# Editing a nanobody against a Knr4/Smi1-like protein

A glutamate on one of the target's helices lay at the heart of this site, ringed by side chains from every CDR of the starting nanobody. The target was a Knr4/Smi1-like domain-containing protein from a Bacteroidota bacterium, possibly a single domain of it. All structures and outcomes here were computed, and none was measured.

Target sequence: MPEVDTPTLPPEYYRWLETARRFPMLNVWREGVLCSVKLSYLLEPQRGERDLFAHLERVRRFFPEGYLPLAYDVFGNLLLWDMREGAVYLHWQGTPPSRRIKVAPSLEDLCEKLYYRPIH

Starting nanobody: DVQLVESGGGVVQPGGSLRLSCVASGYTFSEFVHGWYRQAPGKEREKVAHILLGGMTIYADSAKGRFTISRDESKNTVYLQMNSLRPEDTAAYYCRAYDPEEDKTYWGQGTLVTVSS

The two are predicted to dock like this:
């Protein structure tokens, strides 16, 4: 299979990206509290900055092979996709990589959890 | 209160068609994700079709090419058009509304679909 640094990613990745551009809010349970995460920085292979590939090097250093960074918020919390098994995880900044929280069993299920809330 | 009322179930012969309706109330329709699930006797409830906030539709493999989910926001109604029905489609069909902001799922009462000769 091509490496994640190729421009050809699976169709579900592009559906995720399209959805997250419109609906960037994700709520995640953390220790019994429902926490809001705004996915302010989508990591995209098609931008001229190559933000996805820069984060991929960090991800490969700390997380199992096959994980792809999807997005992060202003606090550095990182959304990760396990491309081998399909699940999506959120890693809270400042915690060990092993303590990442499963937020959805697939990208399709993740897309269901995204919403939009206007800022006042 | 969130309410979901399904209708349109019935008995149909193999190869036939049915259209299920789910009339929703008690919430802002455009803010929830909607879907159809089904449960056959002795089986777990399974996804059939979903329609996301932006209108993207997702189908289970068993439904692809035969079933179509749609919605009419002016009527607060979600539909499942079921074509080329097979005996394996026999189940109770449930409307699901999901609030992603509160992470809460709501279910209708179900409508029975029986596909038999």
């Amino acid at each position: 299979m091509p490496e994640v640094d190729t421009p050809t990613l699976p169709p579900e990745y592009y559906r995720w990206l399209e959805t997250a551009r419109r609906f960037p809010m994700l709520n995640v349970w953390r220790e019994g509290v429902l926490c809001s995460v705004k996915l302010s920085y989508l990591l995209e292979p098609q931008r001229g900055e190559r933000d996805l590939f820069a984060h991929l090097e960090r991800v490969r250093r700390f997380f199992p092979e096959g994980y792809l960074p999807l997005a992060y918020d202003v606090f550095g919390n990182l959304l990760l996709w396990d491309m081998r098994e399909g699940a999506v995880y959120l890693h809270w900044q400042g915690t060990p990589p092993s303590r990442r929280i499963k937020v959805a069993p697939s990208l399709e299920d993740l897309c269901e959890k995204l919403y939009y809330r206007p800022i006042h | 209160d969130v309410q979901l009322v399904e209708s349109g179930g019935g008995v149909v012969q193999p190869g036939g068609s049915l259209r299920l309706s789910c009339v929703a109330s008690g919430y802002t329709f455009s803010e929830f994700v909607h879907g159809w699930y089904r449960q056959a006797p002795g089986k777990e409830r399974e996804k059939v079709a979903h329609i996301l906030l932006g209108g993207m539709t997702i189908y289970a493999d068993s439904a692809k090419g035969r079933f179509t989910i749609s919605r009419d926001e002016s009527k607060n109604t979600v539909y499942l058009q079921m074509n080329s029905l097979r005996p394996e489609d026999t189940a109770a069909y449930y409307c699901r509304a999901y609030d992603p902001e509160e992470d809460k799922t709501y279910w209708g009462q179900g409508t029975l679909v029986t596909v038999s000769s």

Numbering runs sequentially along each chain, without an antibody scheme. That glutamate, target E112, formed a salt bridge with binder R96 and a hydrogen bond with H50, while binder V33, L52 and Y98 packed around it. CDR2 also reached the target helix bearing R15 and R22, and CDR3 extended across K113, Y115 and R117 to the strand residues N27 and W29. Each round edited the template, the best design up to that point.

## Round 1: E31D + L52I

Predicted affinity was higher with E31D + L52I, which became the template. Position 31 in CDR1 made no lasting contact as either acid. In CDR2, isoleucine lay against target C111 and E112, as leucine had. Its branching may have fitted better, but the contacts did not explain the gain.

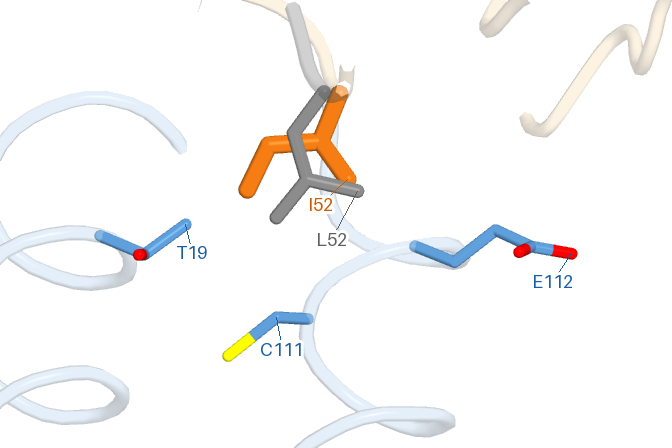
L52I beside target T19, C111 and E112, with the old side chain gray, the new one orange and target residues blue. In every panel, a dashed line is a polar contact in that particular model; some don't hold up in repeat predictions, and the text doesn't count them.

## Round 2: I52F + M56W

The CDR2 pair I52F + M56W weakened the modelled interaction. Tryptophan added target T19 and C111 to methionine's contact with R15, but phenylalanine kept C111 while losing E112. Binder K47 also lost a salt bridge to E112, and E101 its packing against target R117. Two enlarged side chains may have crowded each other.

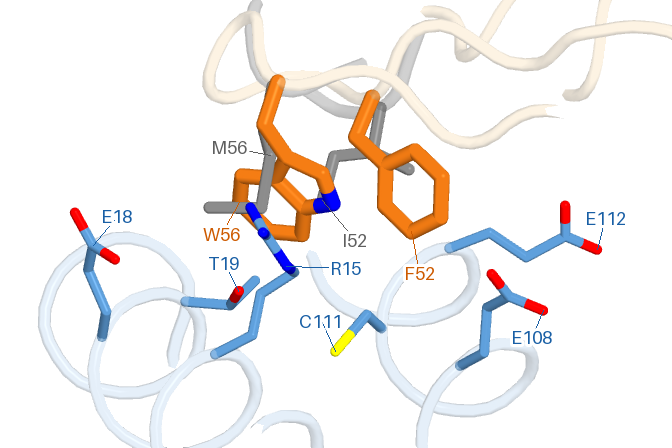
I52F + M56W among target R15, E18, T19, E108, C111 and E112.

## Round 3: G54D + I58V

G54D + I58V, also in CDR2, was predicted to be harmful. Where glycine had grazed target R22 and F23, aspartate hydrogen-bonded to T19, leaned on F23 and made a backbone hydrogen bond to R22. The shorter valine scarcely reached target E108, however, and binder Y98 left K113. Those losses perhaps outweighed the new bonds.

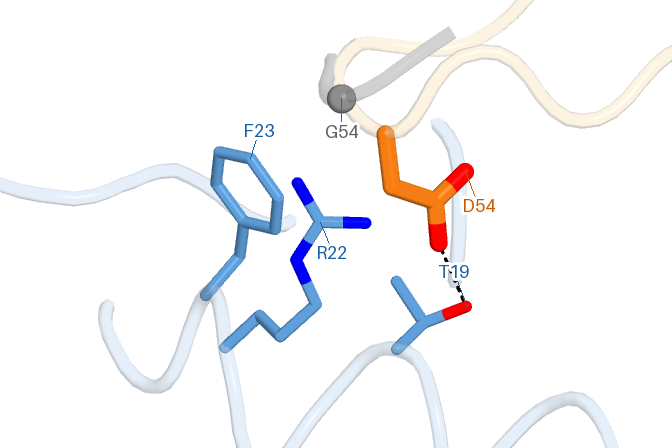
G54D with target T19, R22 and F23.

## Round 4: L53V + Y98T

With L53V + Y98T, predicted affinity was far lower. In CDR2, valine retained target F23 but lost Y115. In CDR3, threonine replaced none of tyrosine's packing against E112 and K113, and binder D103 lost its salt bridge to K113. Both smaller side chains probably left gaps.

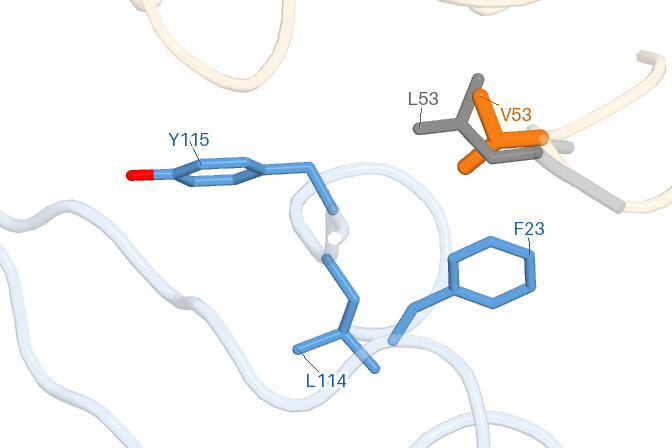
L53V near target F23, L114 and Y115.

## Round 5: T57E + I58H

The CDR2 edits T57E + I58H were predicted to be harmless but brought no gain, so the template stood. Neither residue at 57 engaged the target steadily, and histidine simply took over isoleucine's place against target E108.

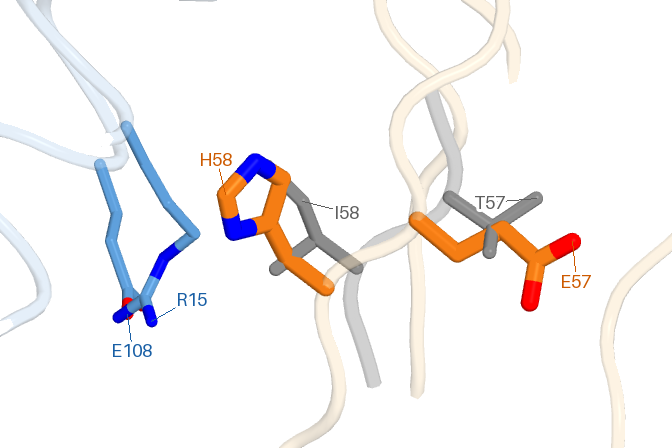
T57E + I58H with target R15 and E108.

## Round 6: I58F

On its own, I58F strengthened the modelled interaction and was carried forward. Isoleucine had rested only on target E108, whereas phenylalanine also reached R15 and C111. Binder M56 gained packing against target E18. The broad ring seemed suited to spanning the two helical stretches, where even charged residues offer nonpolar stems.

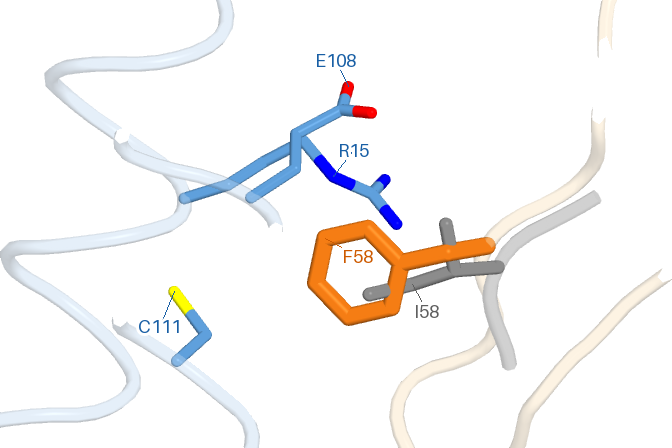
I58F alongside target R15, E108 and C111.

## Round 7: G54W + F58Y

G54W + F58Y was far inferior by the score. Tryptophan traded glycine's backbone hydrogen bond to target R22 for a bond to T19 and packing across E18, T19, R22 and F23. Tyrosine held only E108, and binder M56 left E18. Bulk at 54 may have displaced CDR2, though the added hydroxyl at 58 could also have contributed.

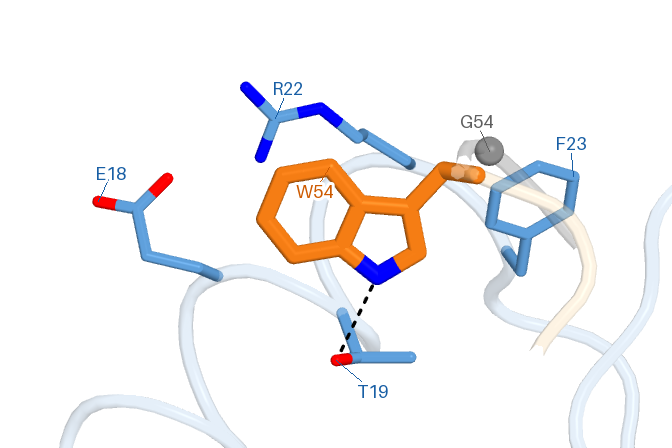
G54W with target E18, T19, R22 and F23.

## Round 8: I52S + Y98R

I52S + Y98R was predicted to destabilize the complex greatly. Isoleucine had packed against target T19, C111 and E112, while serine merely brushed T19 and C111. Arginine stayed on E112 but put positive charge beside K113, where tyrosine had packed. Lost packing and repulsion plausibly outweighed binder H50's new contacts with E108 and E112.

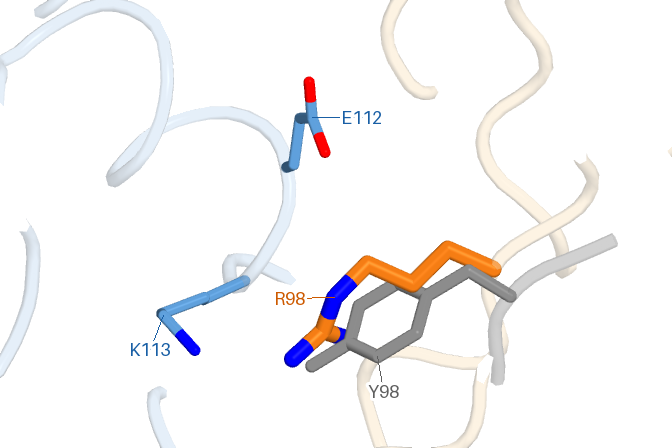
Y98R beside target E112 and K113.

## Round 9: M56D

Predicted affinity barely moved with M56D, and methionine was retained. Packing against target R15 and E18 gave way to a salt bridge with R15. The exchange was apparently even, perhaps because an ion pair must repay the cost of shedding water.

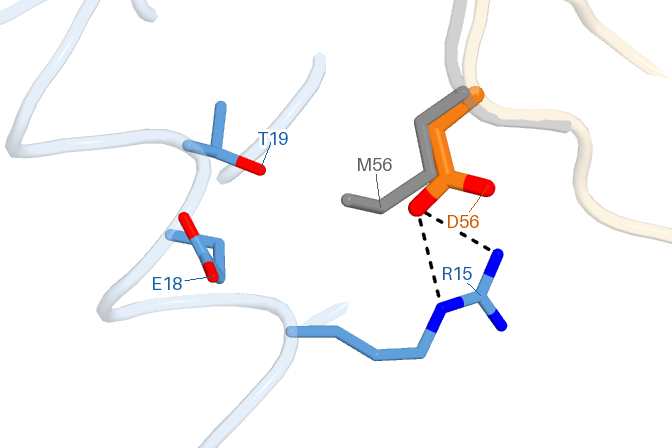
M56D near target R15, E18 and T19.

## Round 10: F58D + R96A

The modelled interaction became much weaker with F58D + R96A. The variant could not be placed reliably, so its contacts were unknown. The edits removed the ring lying on target R15, E108 and C111 and the CDR3 arginine paired with E112. They also made the binder more negative opposite an acidic patch, a likely liability.

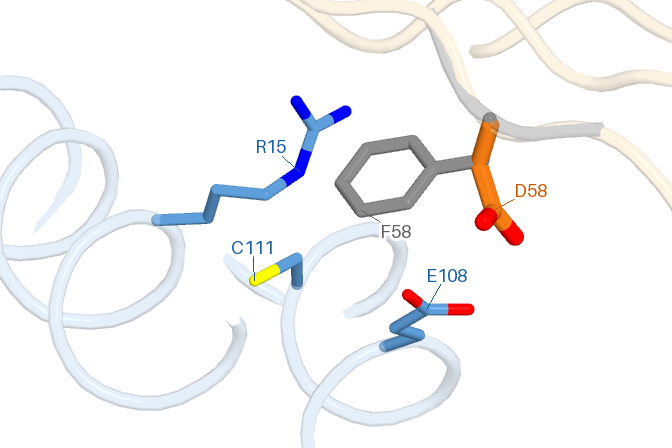
F58D, superimposed on the earlier design's pose, with target R15, E108 and C111.

## Round 11: H50R + E101Y

H50R + E101Y was predicted to stabilize the complex and became the template. In CDR2, histidine had only skimmed target E108 and E112, whereas the longer, positive arginine formed salt bridges with E108, D109 and E112. In CDR3, tyrosine gave up glutamate's salt bridge to R117 but kept the packing on Y115 and R117 and the backbone hydrogen bond to N27. Binder T57 lost a backbone bond to target R15. Arginine seemed the likelier source of the gain, though it was not tested alone.

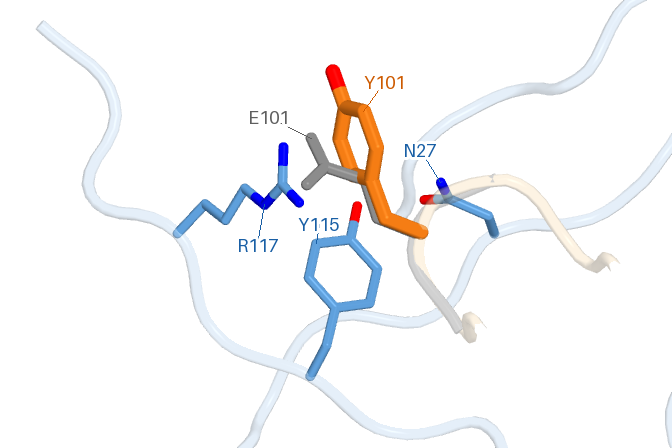
E101Y with target N27, Y115 and R117.

## Round 12: Y101V

Y101V was level with the template by the score and was not adopted. Valine lost target R117 but preserved the Y115 contact and the backbone bond to N27, suggesting that an aromatic ring was dispensable here.

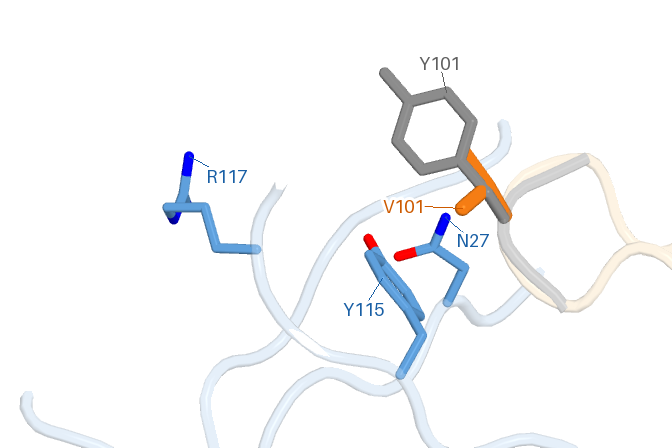
Y101V beside target N27, Y115 and R117.

## Round 13: G54W + F58S

G54W + F58S lowered predicted affinity. Tryptophan again covered target E18, T19, R22 and F23 without glycine's backbone bond to R22. Serine hydrogen-bonded to E108 but abandoned R15 and C111. Binder R50 gained contacts with E108 and E112, M56 shifted from E18 to C111, and K47 lost its salt bridge to D109. So broad a rearrangement left the cause unclear.

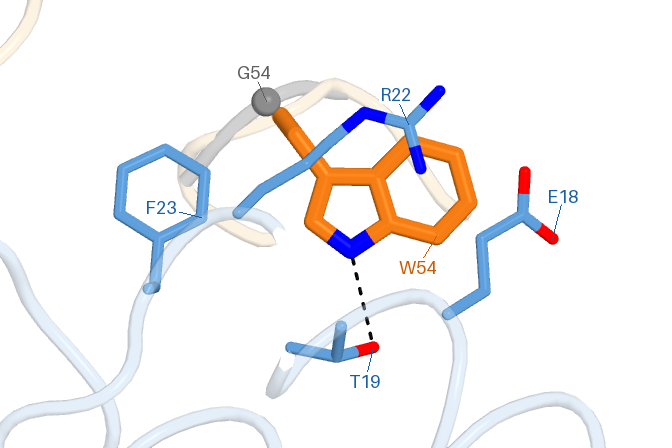
G54W among target E18, T19, R22 and F23.

## Round 14: L53W + Y101L

L53W + Y101L was predicted to be very harmful. Tryptophan kept target F23 and Y115 and bonded to the L114 backbone. Binder R50 gained packing on E108, but G54 lost its bond to R22. Leucine at 101 made the same contacts as the tolerated valine, so suspicion fell on the bulk at 53.

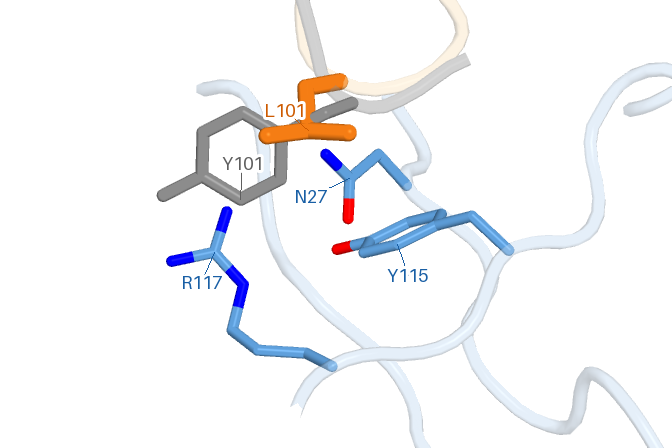
Y101L near target N27, Y115 and R117.

## Round 15: V33I + D103N

Predicted affinity was much lower for V33I + D103N, and no dependable structure of the complex emerged. In the template, V33 in CDR1 touched target E112, while D103 in CDR3 hydrogen-bonded to W29 and paired with K113. Crowding at 33 or loss of charge at 103 could have been responsible.

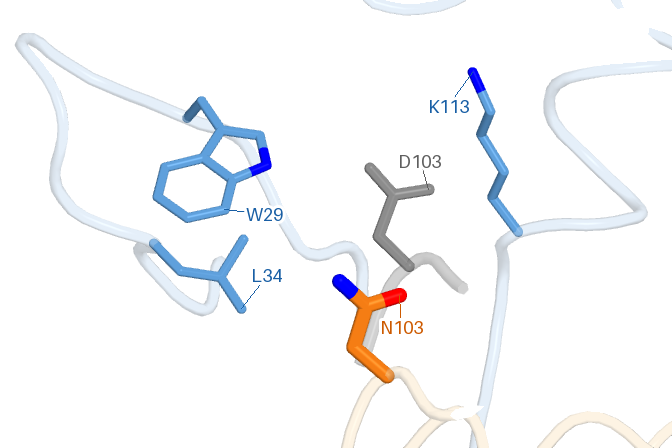
D103N with target W29, L34 and K113.

## Round 16: G54Y + P100F

G54Y + P100F left the modelled interaction far weaker, with the binder's placement uncertain. Glycine had made a backbone bond to target R22, and the CDR3 proline had rested on K113 and Y115. Both residues have unusual backbone preferences, so large aromatic replacements may have reshaped the loops.

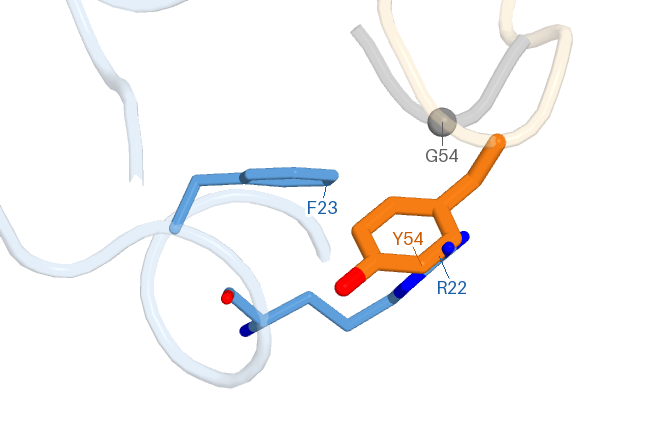
G54Y, overlaid on the earlier design's pose, with target R22 and F23.

## Round 17: F58I

The reversion F58I was predicted to be harmless, though the template kept phenylalanine. Isoleucine held target E108 but lost R15 and C111. Binder M56 moved from E18 to C111, possibly compensating, and R50 lost its salt bridge to E108. The ring's earlier advantage apparently depended on the surrounding sequence.

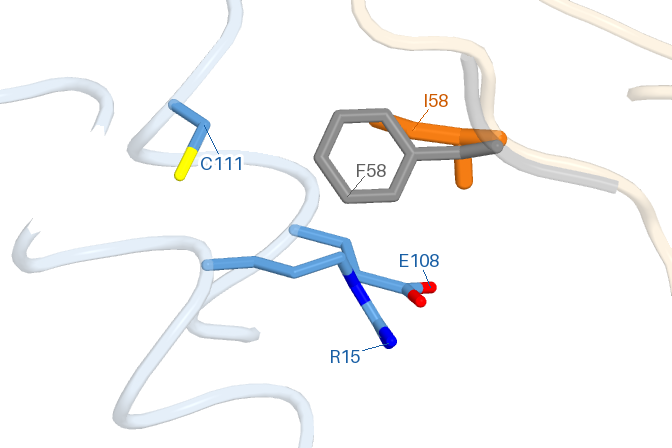
F58I beside target R15, E108 and C111.

## Round 18: R50H + I52L

The double reversion R50H + I52L was far inferior by the score. Histidine hydrogen-bonded to and packed against target E112, replacing arginine's salt bridges across the acidic patch. Leucine kept C111 and E112 but lost T19, and binder F58 left C111. A new salt bridge from binder K47 to E112 evidently did not compensate. This supported R50 and I52 as a pair without separating their contributions.

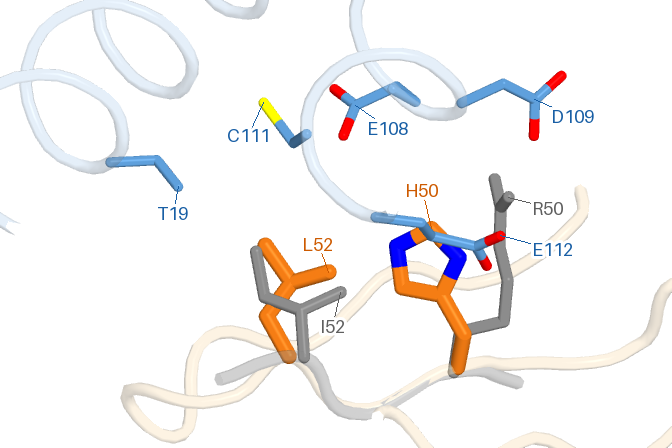
R50H + I52L with target T19, E108, D109, C111 and E112.

## The final design: E31D + H50R + L52I + I58F + E101Y

The round 11 template was the best overall, with a confidently modelled interface and far higher predicted affinity than the start.

Final nanobody: DVQLVESGGGVVQPGGSLRLSCVASGYTFSDFVHGWYRQAPGKEREKVARIILGGMTFYADSAKGRFTISRDESKNTVYLQMNSLRPEDTAAYYCRAYDPYEDKTYWGQGTLVTVSS

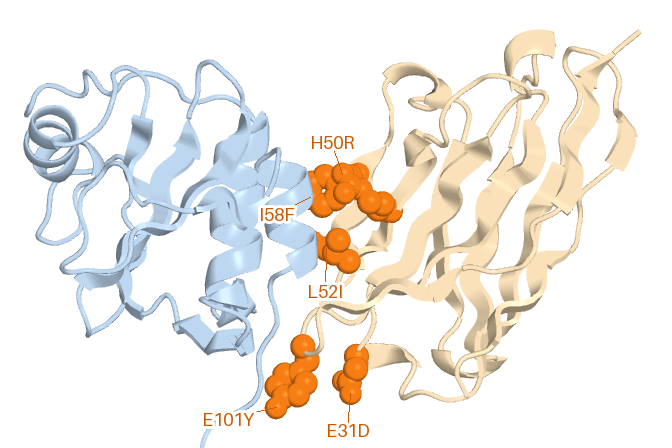
The whole final complex, with the target pale blue, the binder pale orange and side chains that differ from the start as orange spheres.

## What this target wants from a binder

The predictions favored positive charge facing target E108, D109 and E112, supplied by binder K47, R50 and R96. Around it they favored compact hydrophobic residues at V33 and I52, and a medium-sized L53 against target F23 and Y115. Target K113 was best served by packing from binder Y98 and P100 and the negative charge of D103. Most of these preferences came from paired edits, so individual assignments remained inferences.

Other binder positions allowed more freedom. Position 56 accepted methionine or aspartate, and 101 accepted tyrosine or valine, both keeping the backbone bond to target N27. Phenylalanine was predicted to help at 58, although isoleucine matched it in the final background.

The predictions disfavored every variant that replaced G54, resized L53, put serine or phenylalanine at 52, replaced Y98 or P100, or removed the charge of R50, R96 or D103. Large aromatics at 52 to 54 were especially poor bets, even when they added contacts.